The binder covered a patch of a Shewanella DUF2057 family protein where strands met loops. The strands presented greasy methionine and valine side chains, with a pair of glutamates to one side, and ran on into a polar, positively charged loop.

Target sequence: MKAQHIVLYSILLLMASQVQGASLSVGDNLKIESINGQRVNAQEVELKEGIHMVALKFSDFYVINAEDSGWVRSEPLFTRVQIEQGEAVMLQTHPLHSEEEAQEFLEDPVVNLVSNKRADGRQMLMNQSQIVTHLLQGK

The starting binder was a nanobody: EVQLVESGGGQVETGGSLRLSCQASGSIGNIKFVAWFRQRPGKEREFVATIIARTGAITYGSSVKGRFTISRDNAKSTVYLQMNSLKPEDTAVYYCYALYRNPLSWGQGTQVTVSS

Predicted complex (target, then binder):
């Protein structure tokens, strides 16, 4: 039995045994638009551990009065999410019961970060201008 | 709406064992994970153990790895935390935590006291 074959076999076994994913999901009034610039348009994605640039869209429907209702939608909202191996993360808004509450949320959007490995998290979302400024400052 | 009820806490001497249970009641949708957290006196909640529902993947906090074991019984809608080789530092209120599709659910906690 050649030593090269034994070493190659061992390397393949190690690589196979280290495949472990994490997941990111969002609440019903959000959608994951992109991950690291790649369009996904999903409620849940599987990701590697590490830091990911996530773009979200907010969309929800509100009744204003007996004769009026409407959608509240956002432009893309960005955040960096650190995900650990084997972690399940969900981003969700606090409850929003009216168009007015949704508009107030969108003025300074902060979501809850729910995790199986971290207690109580909050995640600020940035519009495109804010995220560009943030990245130019090395953040 | 899901309610979580922890049980199995109590007082035990150093080196002893306890088994905590977390039973889900009410309407159960797709769960994503179940986790145990604890809050020691004067400290913030800290991660203890978790199990991912879909994959069965298990992770432990470094301070409990090798001593605690998380498991589940889907027929009873129950998750267990077997705690062995208990130390005074394990004295805490233990909380069960689960994510269903919506909303977030915490249990009310169960006290574990480890005497020296």
């Amino acid at each position: 039995m050649k030593a090269q074959h034994i070493v190659l076999y061992s390397i393949l076994l190690l690589m196979a045994s280290q495949v472990q994913g994490a997941s990111l999901s969002v609440g019903d009034n959000l959608k994951i638009e992109s991950i690291n610039g790649q369009r996904v348009n999903a409620q849940e994605v599987e990701l590697k551990e590490g830091i990911h640039m996530v773009a979200l869209k907010f969309s929800d429907f509100y009744v204003i009065n007996a004769e009026d209702s409407g959608w509240v939608r956002s432009e893309p909202l960005f955040t960096r999410v650190q995900i650990e191996q084997g972690e399940a993360v969900m981003l969700q808004t606090h409850p929003l019961h009216s168009e007015e509450e949704a508009q107030e949320f969108l003025e300074d959007p902060v979501v809850n970060l729910v995790s199986n490995k971290r207690a109580d998290g909050r995640q600020m979302l940035m519009n495109q201008s804010q995220i560009v400024t943030h990245l130019l400052q090395g953040k | 709406e899901v309610q979580l009820v922890e049980s199995g806490g109590g007082q035990v001497e150093t080196g002893g064992s306890l088994r905590l249970s977390c039973q889900a009641s009410g309407s159960i949708g797709n769960i994503k994970f179940v986790a145990w957290f604890r809050q020691r006196p004067g400290k913030e909640r800290e991660f203890v153990a978790t199990i991912i529902a879909r994959t069965g993947a298990i992770t432990y906090g470094s301070s409990v790895k090798g001593r605690f074991t998380i498991s589940r019984d889907n027929a009873k809608s129950t998750v267990y935390l077997q705690m062995n080789s208990l130390k005074p530092e394990d004295t805490a209120v233990y909380y069960c935590y689960a994510l269903y599709r919506n909303p977030l659910s915490w249990g009310q906690g169960t006290q574990v006291t480890v005497s020296s």

All structures and binding effects described here were inferred by computation, and none was observed in an experiment. Residues were numbered sequentially along each chain, without an antibody numbering scheme. Each candidate carried two replacements in the binder and was compared with the baseline, the best design up to that point.

## Candidate 1: F33→Y and T50→L

F33 in CDR1 lay against the target's V114, S115 and N116, and T50 in CDR2 also met N116. Relative to the starting baseline, the replacements lowered predicted affinity sharply. The complex could not be modelled reliably. An added hydroxyl or a bulkier leucine may have crowded the target's N116.

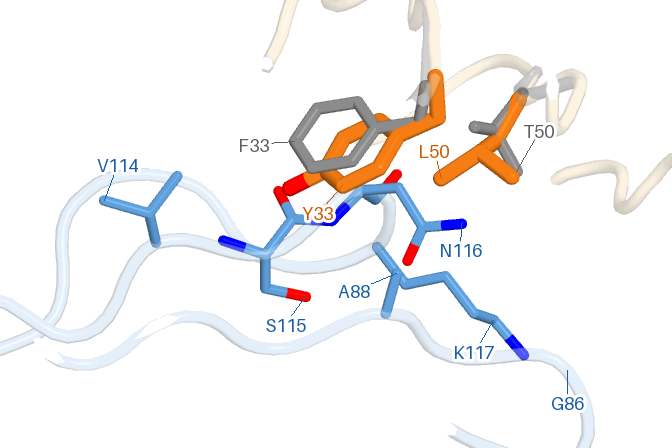
F33→Y and T50→L overlaid on the baseline pose near V114, S115 and N116, with old side chains gray, new ones orange and target residues blue. The close-ups each come from a single predicted structure, whose polar contacts are dashed; the text counts only contacts that most of the models share.

## Candidate 2: T59→K and R101→F

T59 in CDR2 rested on the target's K117, while R101 in CDR3 grazed its M90. When binding was assessed, the variant was predicted to bind far less strongly than the baseline. Its placement was uncertain, though a lysine beside the target's K117 would plausibly have been repelled.

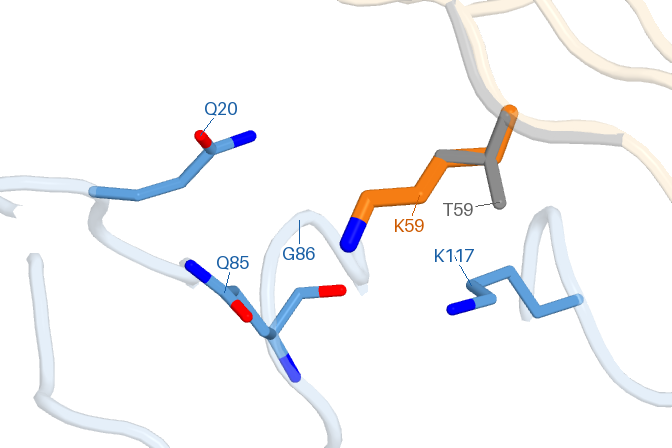
T59→K overlaid on the baseline pose near the target's Q85, G86 and K117.

## Candidate 3: T50→F and Y97→V

T50 sat against the target's N116, and Y97 in CDR3 brushed its V114 and S115. The variant bound much worse in the prediction, and no dependable arrangement emerged. Position 50 may again have lacked room, although removing the ring at 97 could also have mattered.

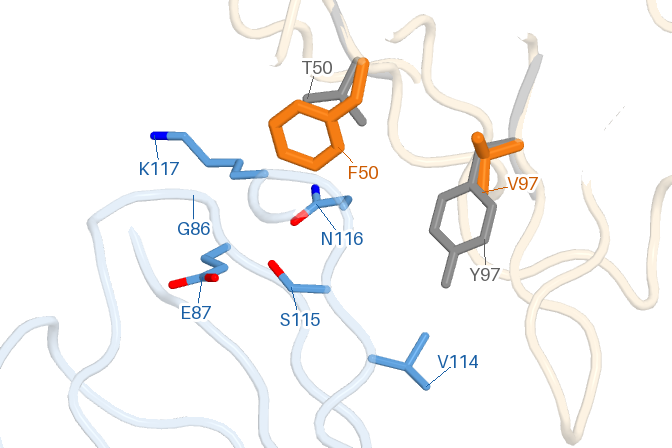
T50→F and Y97→V overlaid on the baseline pose near the target's V114, S115 and N116.

## Candidate 4: I28→V and L104→A

The binder's I28 in CDR1 had no lasting contact, whereas L104 in CDR3 leaned on the target's V114. With these replacements, predicted binding suffered. The pose was doubtful, but alanine was probably too short to cover that valine.

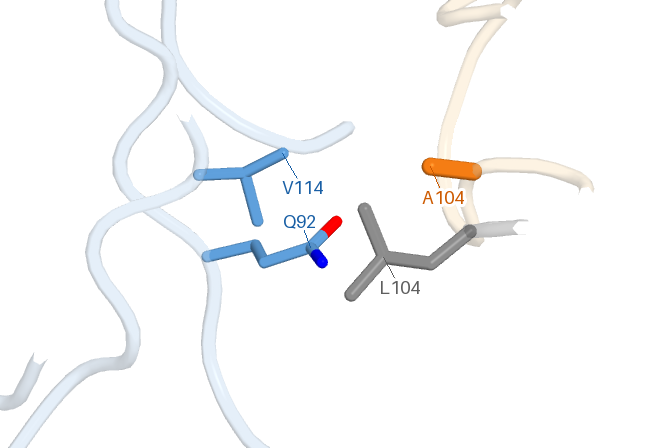
L104→A beside the target's Q92 and V114.

## Candidate 5: F33→W and N102→E

F33 covered the target's V114, S115 and N116, and N102 in CDR3 hydrogen-bonded to its Q92. Predicted binding went up greatly, and this pair became the baseline.

W33 covered the same three residues, and E102 kept the hydrogen bond. The binder's P103 gained contact with the target's V114 as L99 and L104 lost theirs, and K32 lost its salt bridge to the target's E44. Tryptophan's broader ring may have fitted the strand better, but neither replacement was tested alone.

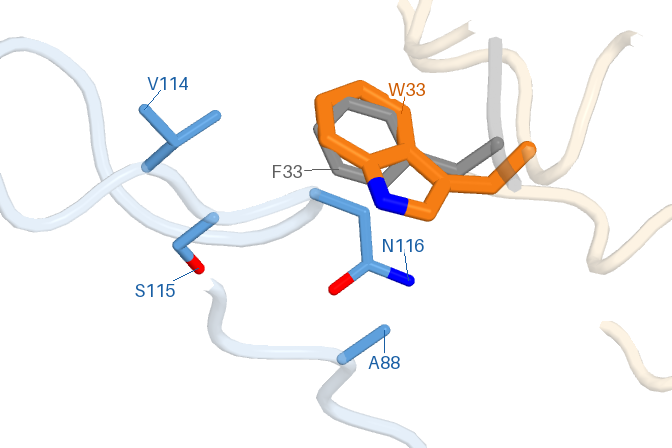
F33→W beside the target's A88, V114, S115 and N116.

## Candidate 6: K32→H and R101→N

K32 in CDR1 now only skimmed the target's E44, while R101 formed a salt bridge with its D28. Against the new baseline, the replacements lowered predicted affinity. Neither new residue held a contact, and P103 came away from the target's V114. Shorter, largely neutral side chains probably served these acidic partners poorly.

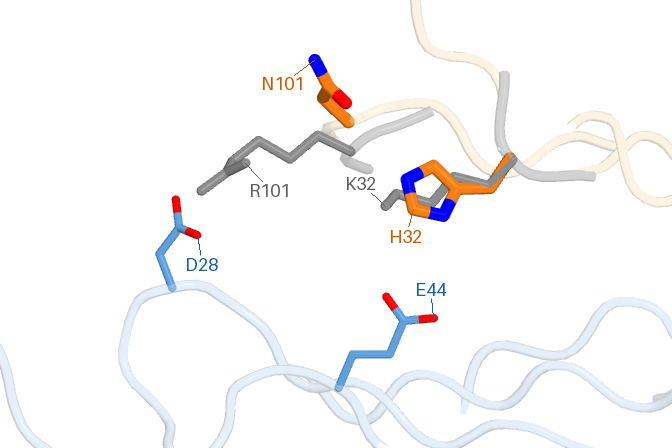
K32→H and R101→N with the target's E44 and D28.

## Candidate 7: W33→N and A57→E

W33 spanned the target's V114 to N116, and A57 in CDR2 touched its Q20. Here the computed binding was far weaker than the baseline's, with no trustworthy pose. Asparagine offered little of the ring's packing surface, a likely cost, and the effect of the added charge was unknown.

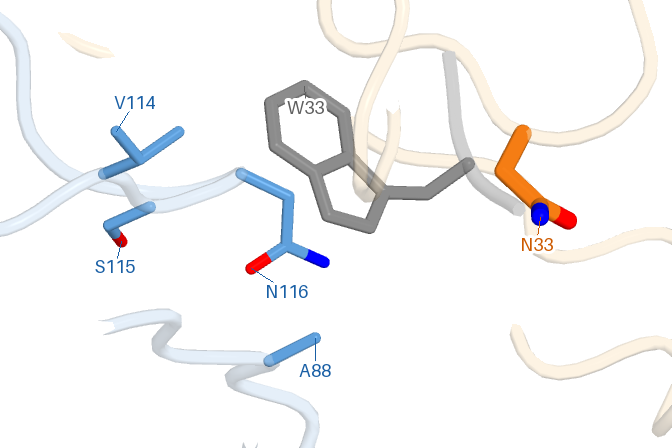
W33→N overlaid on the baseline pose near the target's V114, S115 and N116.

## Candidate 8: A57→N and R101→F

A57 lay against the target's Q20, and R101 paired with its D28. The variant was predicted to bind much worse. Although the model was inconclusive about contacts, phenylalanine could not have formed the salt bridge, and position 57 may have preferred a small residue.

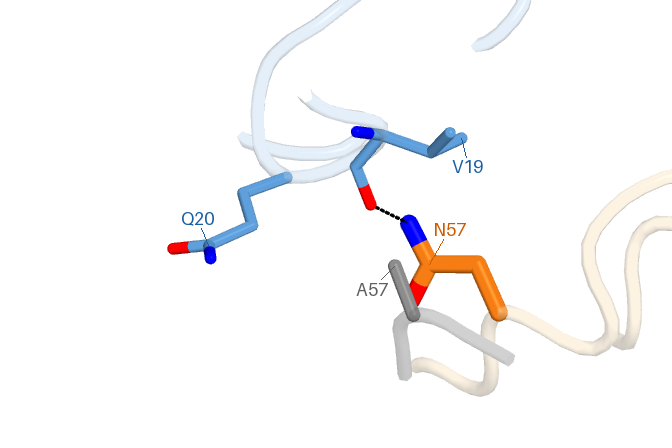
A57→N beside the target's V19 and Q20.

## Candidate 9: A35→P and T59→I

A35 in CDR1 nestled against the target's N116, and T59 lightly touched its G86 and K117. As for this pair, predicted binding suffered badly, and the binder found no convincing position. Proline lacks a backbone NH and may have disturbed the binder's strand, while isoleucine removed a hydroxyl near a polar loop.

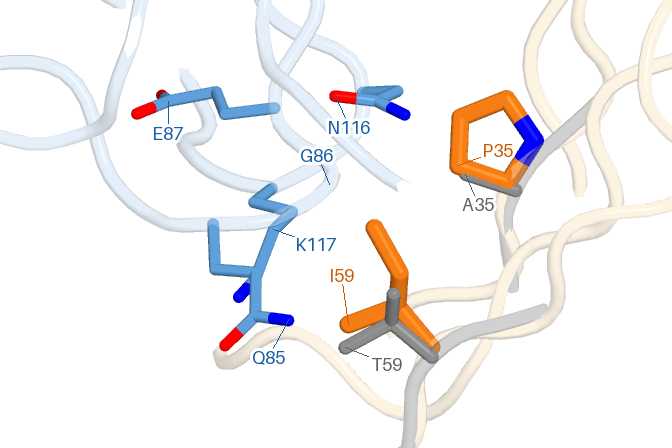
A35→P and T59→I overlaid on the baseline pose near the target's G86, N116 and K117.

## Candidate 10: Y100→A and P103→V

In CDR3, Y100 had no regular partner, while P103 pressed on the target's Q92 and V114. Computed binding went up, and both replacements were carried forward.

Neither new side chain kept a steady hold on the target. Instead, L99 regained the target's V114, and E102 exchanged its hydrogen bond to Q92 for contact with the target's G27 and a hydrogen bond to the D28 backbone. A57 left the target's Q20. The benefit was probably indirect, with CDR3 settling differently once the proline and the bulky tyrosine were gone.

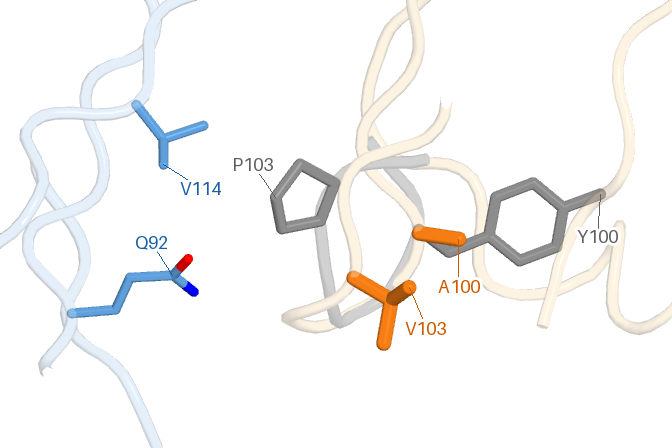
Y100→A and P103→V with the target's Q92 and V114.

## Candidate 11: T59→I and L99→I

T59 met the target's K117, and L99 in CDR3 lay across its M90 and V114. Relative to the updated baseline, predicted affinity fell steeply, and the pose was unresolved. Isoleucine branches closer to the backbone than leucine and may have fitted poorly at 99, but T59→I had also featured in an earlier large loss.

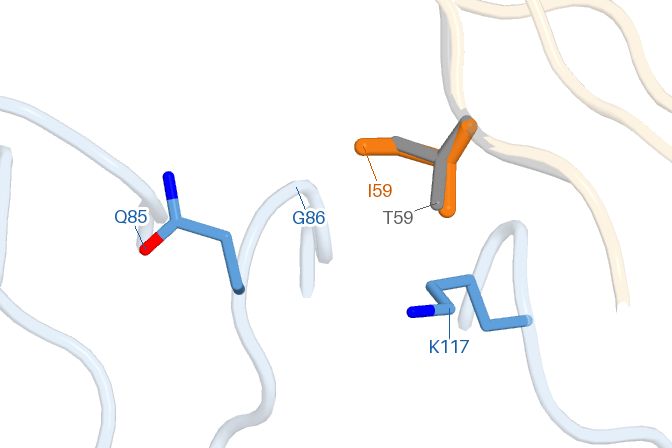
T59→I overlaid on the baseline pose near the target's Q85, G86 and K117.

## Candidate 12: K32→R and L104→Y

K32 made only glancing contact with the target's S25, E44 and M90, and L104 again rested on its V114. The variant was predicted to bind more strongly and became the baseline.

R32 formed a salt bridge with the target's E44 and lay against M90, while Y104 maintained the V114 contact. Arginine's reach and broad charged tip plausibly let it serve both an acid and a greasy neighbour, though tyrosine may have shared in the gain.

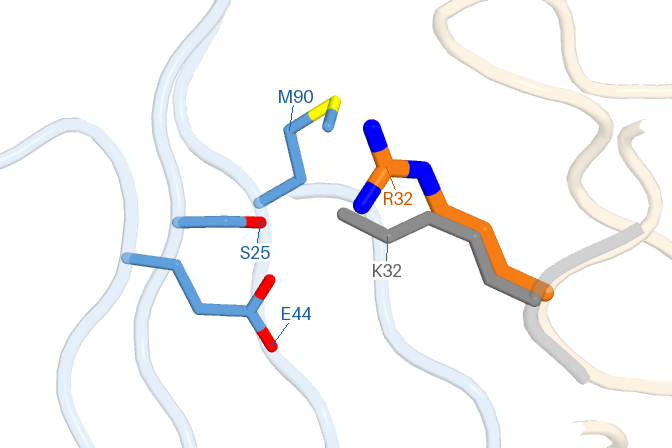
K32→R beside the target's S25, E44 and M90.

## Candidate 13: T50→M and R101→P

T50 now both touched and hydrogen-bonded to the target's N116, and R101 still paired with its D28. The variant bound far worse in the calculation and could not be placed with confidence. Both polar interactions were presumably forfeited. Like leucine and phenylalanine before it, methionine at 50 was larger than threonine and lacked its hydroxyl.

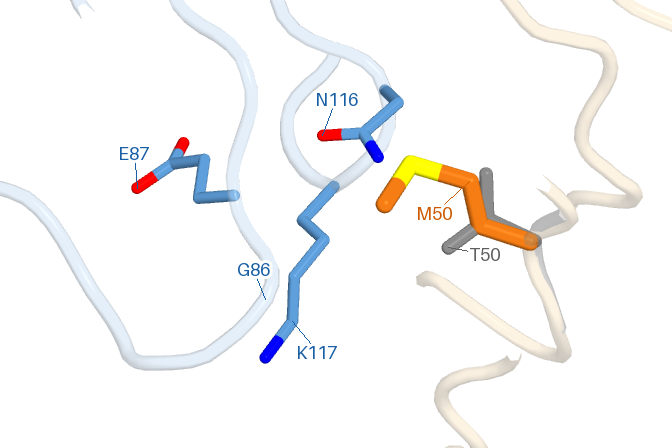
T50→M overlaid on the baseline pose near the target's G86, N116 and K117.

## Candidate 14: L99→M and Y104→W

L99 covered the target's M90 and V114, and Y104 also lay on V114. With these replacements, modelled binding suffered. M99 kept both contacts, and W104 kept V114 while adding a hydrogen bond to the target's Q92. The contacts therefore did not explain the decline.

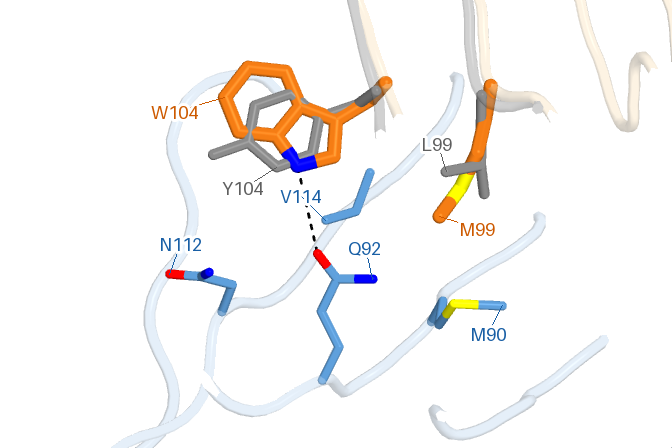
L99→M and Y104→W beside the target's M90, Q92 and V114.

## Candidate 15: Y97→E and L99→G

Y97 skirted the target's V114, S115 and R118, while L99 sat on its M90 and V114. Predicted binding went down a long way, leaving no credible pose. Glycine would have uncovered the hydrophobic patch, and glutamate would have brought a charge close to it.

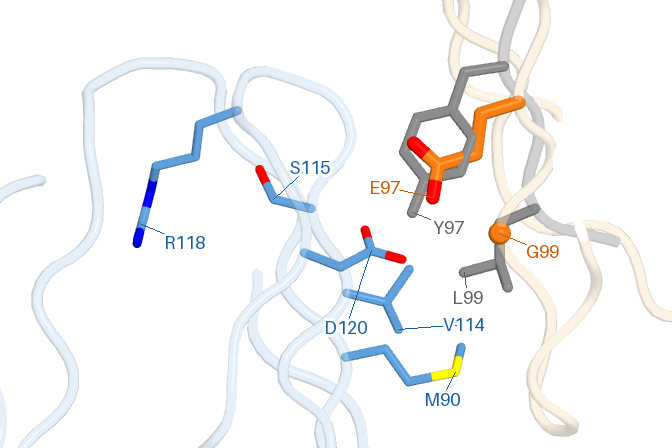
Y97→E and L99→G overlaid on the baseline pose near the target's M90, V114 and R118.

## Candidate 16: G29→S and R32→F

G29 in CDR1 had no persistent contact, whereas R32 engaged the target's E44 and M90. Compared with the baseline, the replacements greatly lowered predicted affinity.

S29 found no partner, and F32 merely brushed the target's E44. The binder's R54 also lost its salt bridge to the target's E46, and L99 slipped off V114. Removing the charge at 32 probably loosened the neighbouring contacts too, although losing glycine's flexibility could have contributed.

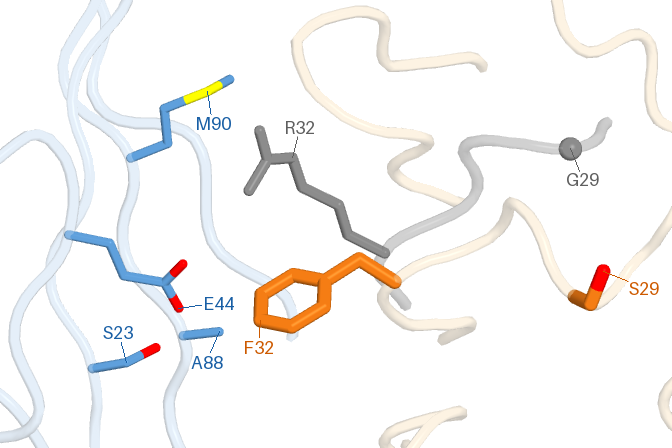
G29→S and R32→F with the target's E44, A88 and M90.

## Candidate 17: L99→Y and Y104→A

L99 and Y104 both lay on the target's V114, with L99 also reaching M90. The variant was expected to bind far less strongly than the baseline. Y99 retained both contacts, but A104 scarcely reached the valine. As in candidate 4, alanine at 104 seemed too small, and tyrosine at 99 did not compensate.

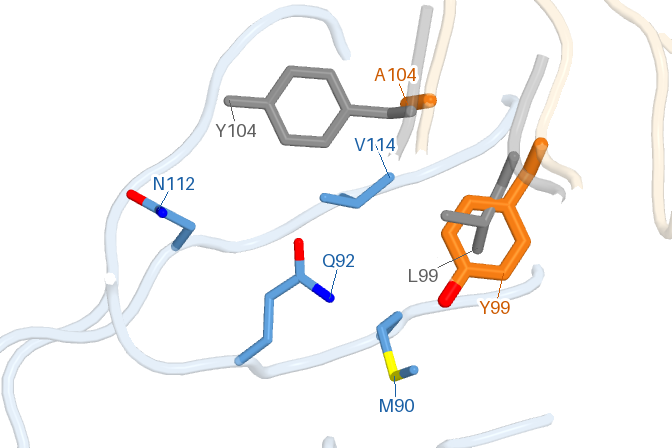
L99→Y and Y104→A beside the target's M90, Q92 and V114.

## What the predictions favored

The best design was candidate 12, which combined K32→R, F33→W, Y100→A, N102→E, P103→V and L104→Y. It was predicted to bind far better than the starting nanobody, with a confidently modelled interface.

Final sequence: EVQLVESGGGQVETGGSLRLSCQASGSIGNIRWVAWFRQRPGKEREFVATIIARTGAITYGSSVKGRFTISRDNAKSTVYLQMNSLKPEDTAVYYCYALAREVYSWGQGTQVTVSS

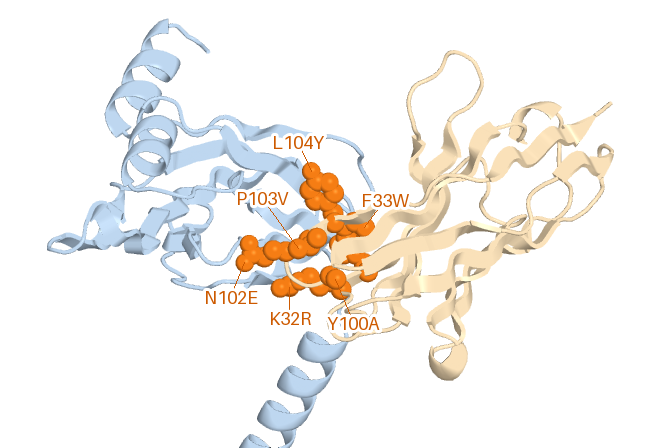
The final complex, with the target pale blue, the binder pale orange and side chains that differ from the start as orange spheres.

The predictions favored substantial nonpolar cover for the target's M90 and V114, supplied by the binder's W33, L99 and Y104. Shape seemed to matter as well as size, since every candidate that replaced L99 fared worse. Around that centre, they favored arginines at binder positions 32, 54 and 101, paired with the target's E44, E46 and D28. E102 hydrogen-bonded to the target's D28 backbone despite the nearby like charge, and smaller residues at 100 and 103 appeared to help CDR3 settle.

Along the target's N116 to A119 loop, the favored design kept a small A35 and threonines at 50 and 59, with T50 hydrogen-bonding to N116. The binder's framework aromatics F37, F47 and W106 also lined this loop, although they, like R54, were never varied.

Because replacements came in pairs, each preference remained an inference. The predictions argued against bulky nonpolar residues at binder position 50, lysine or isoleucine at 59, proline at 35, loss of positive charge at 32 or 101, and small side chains at 33, 99 or 104.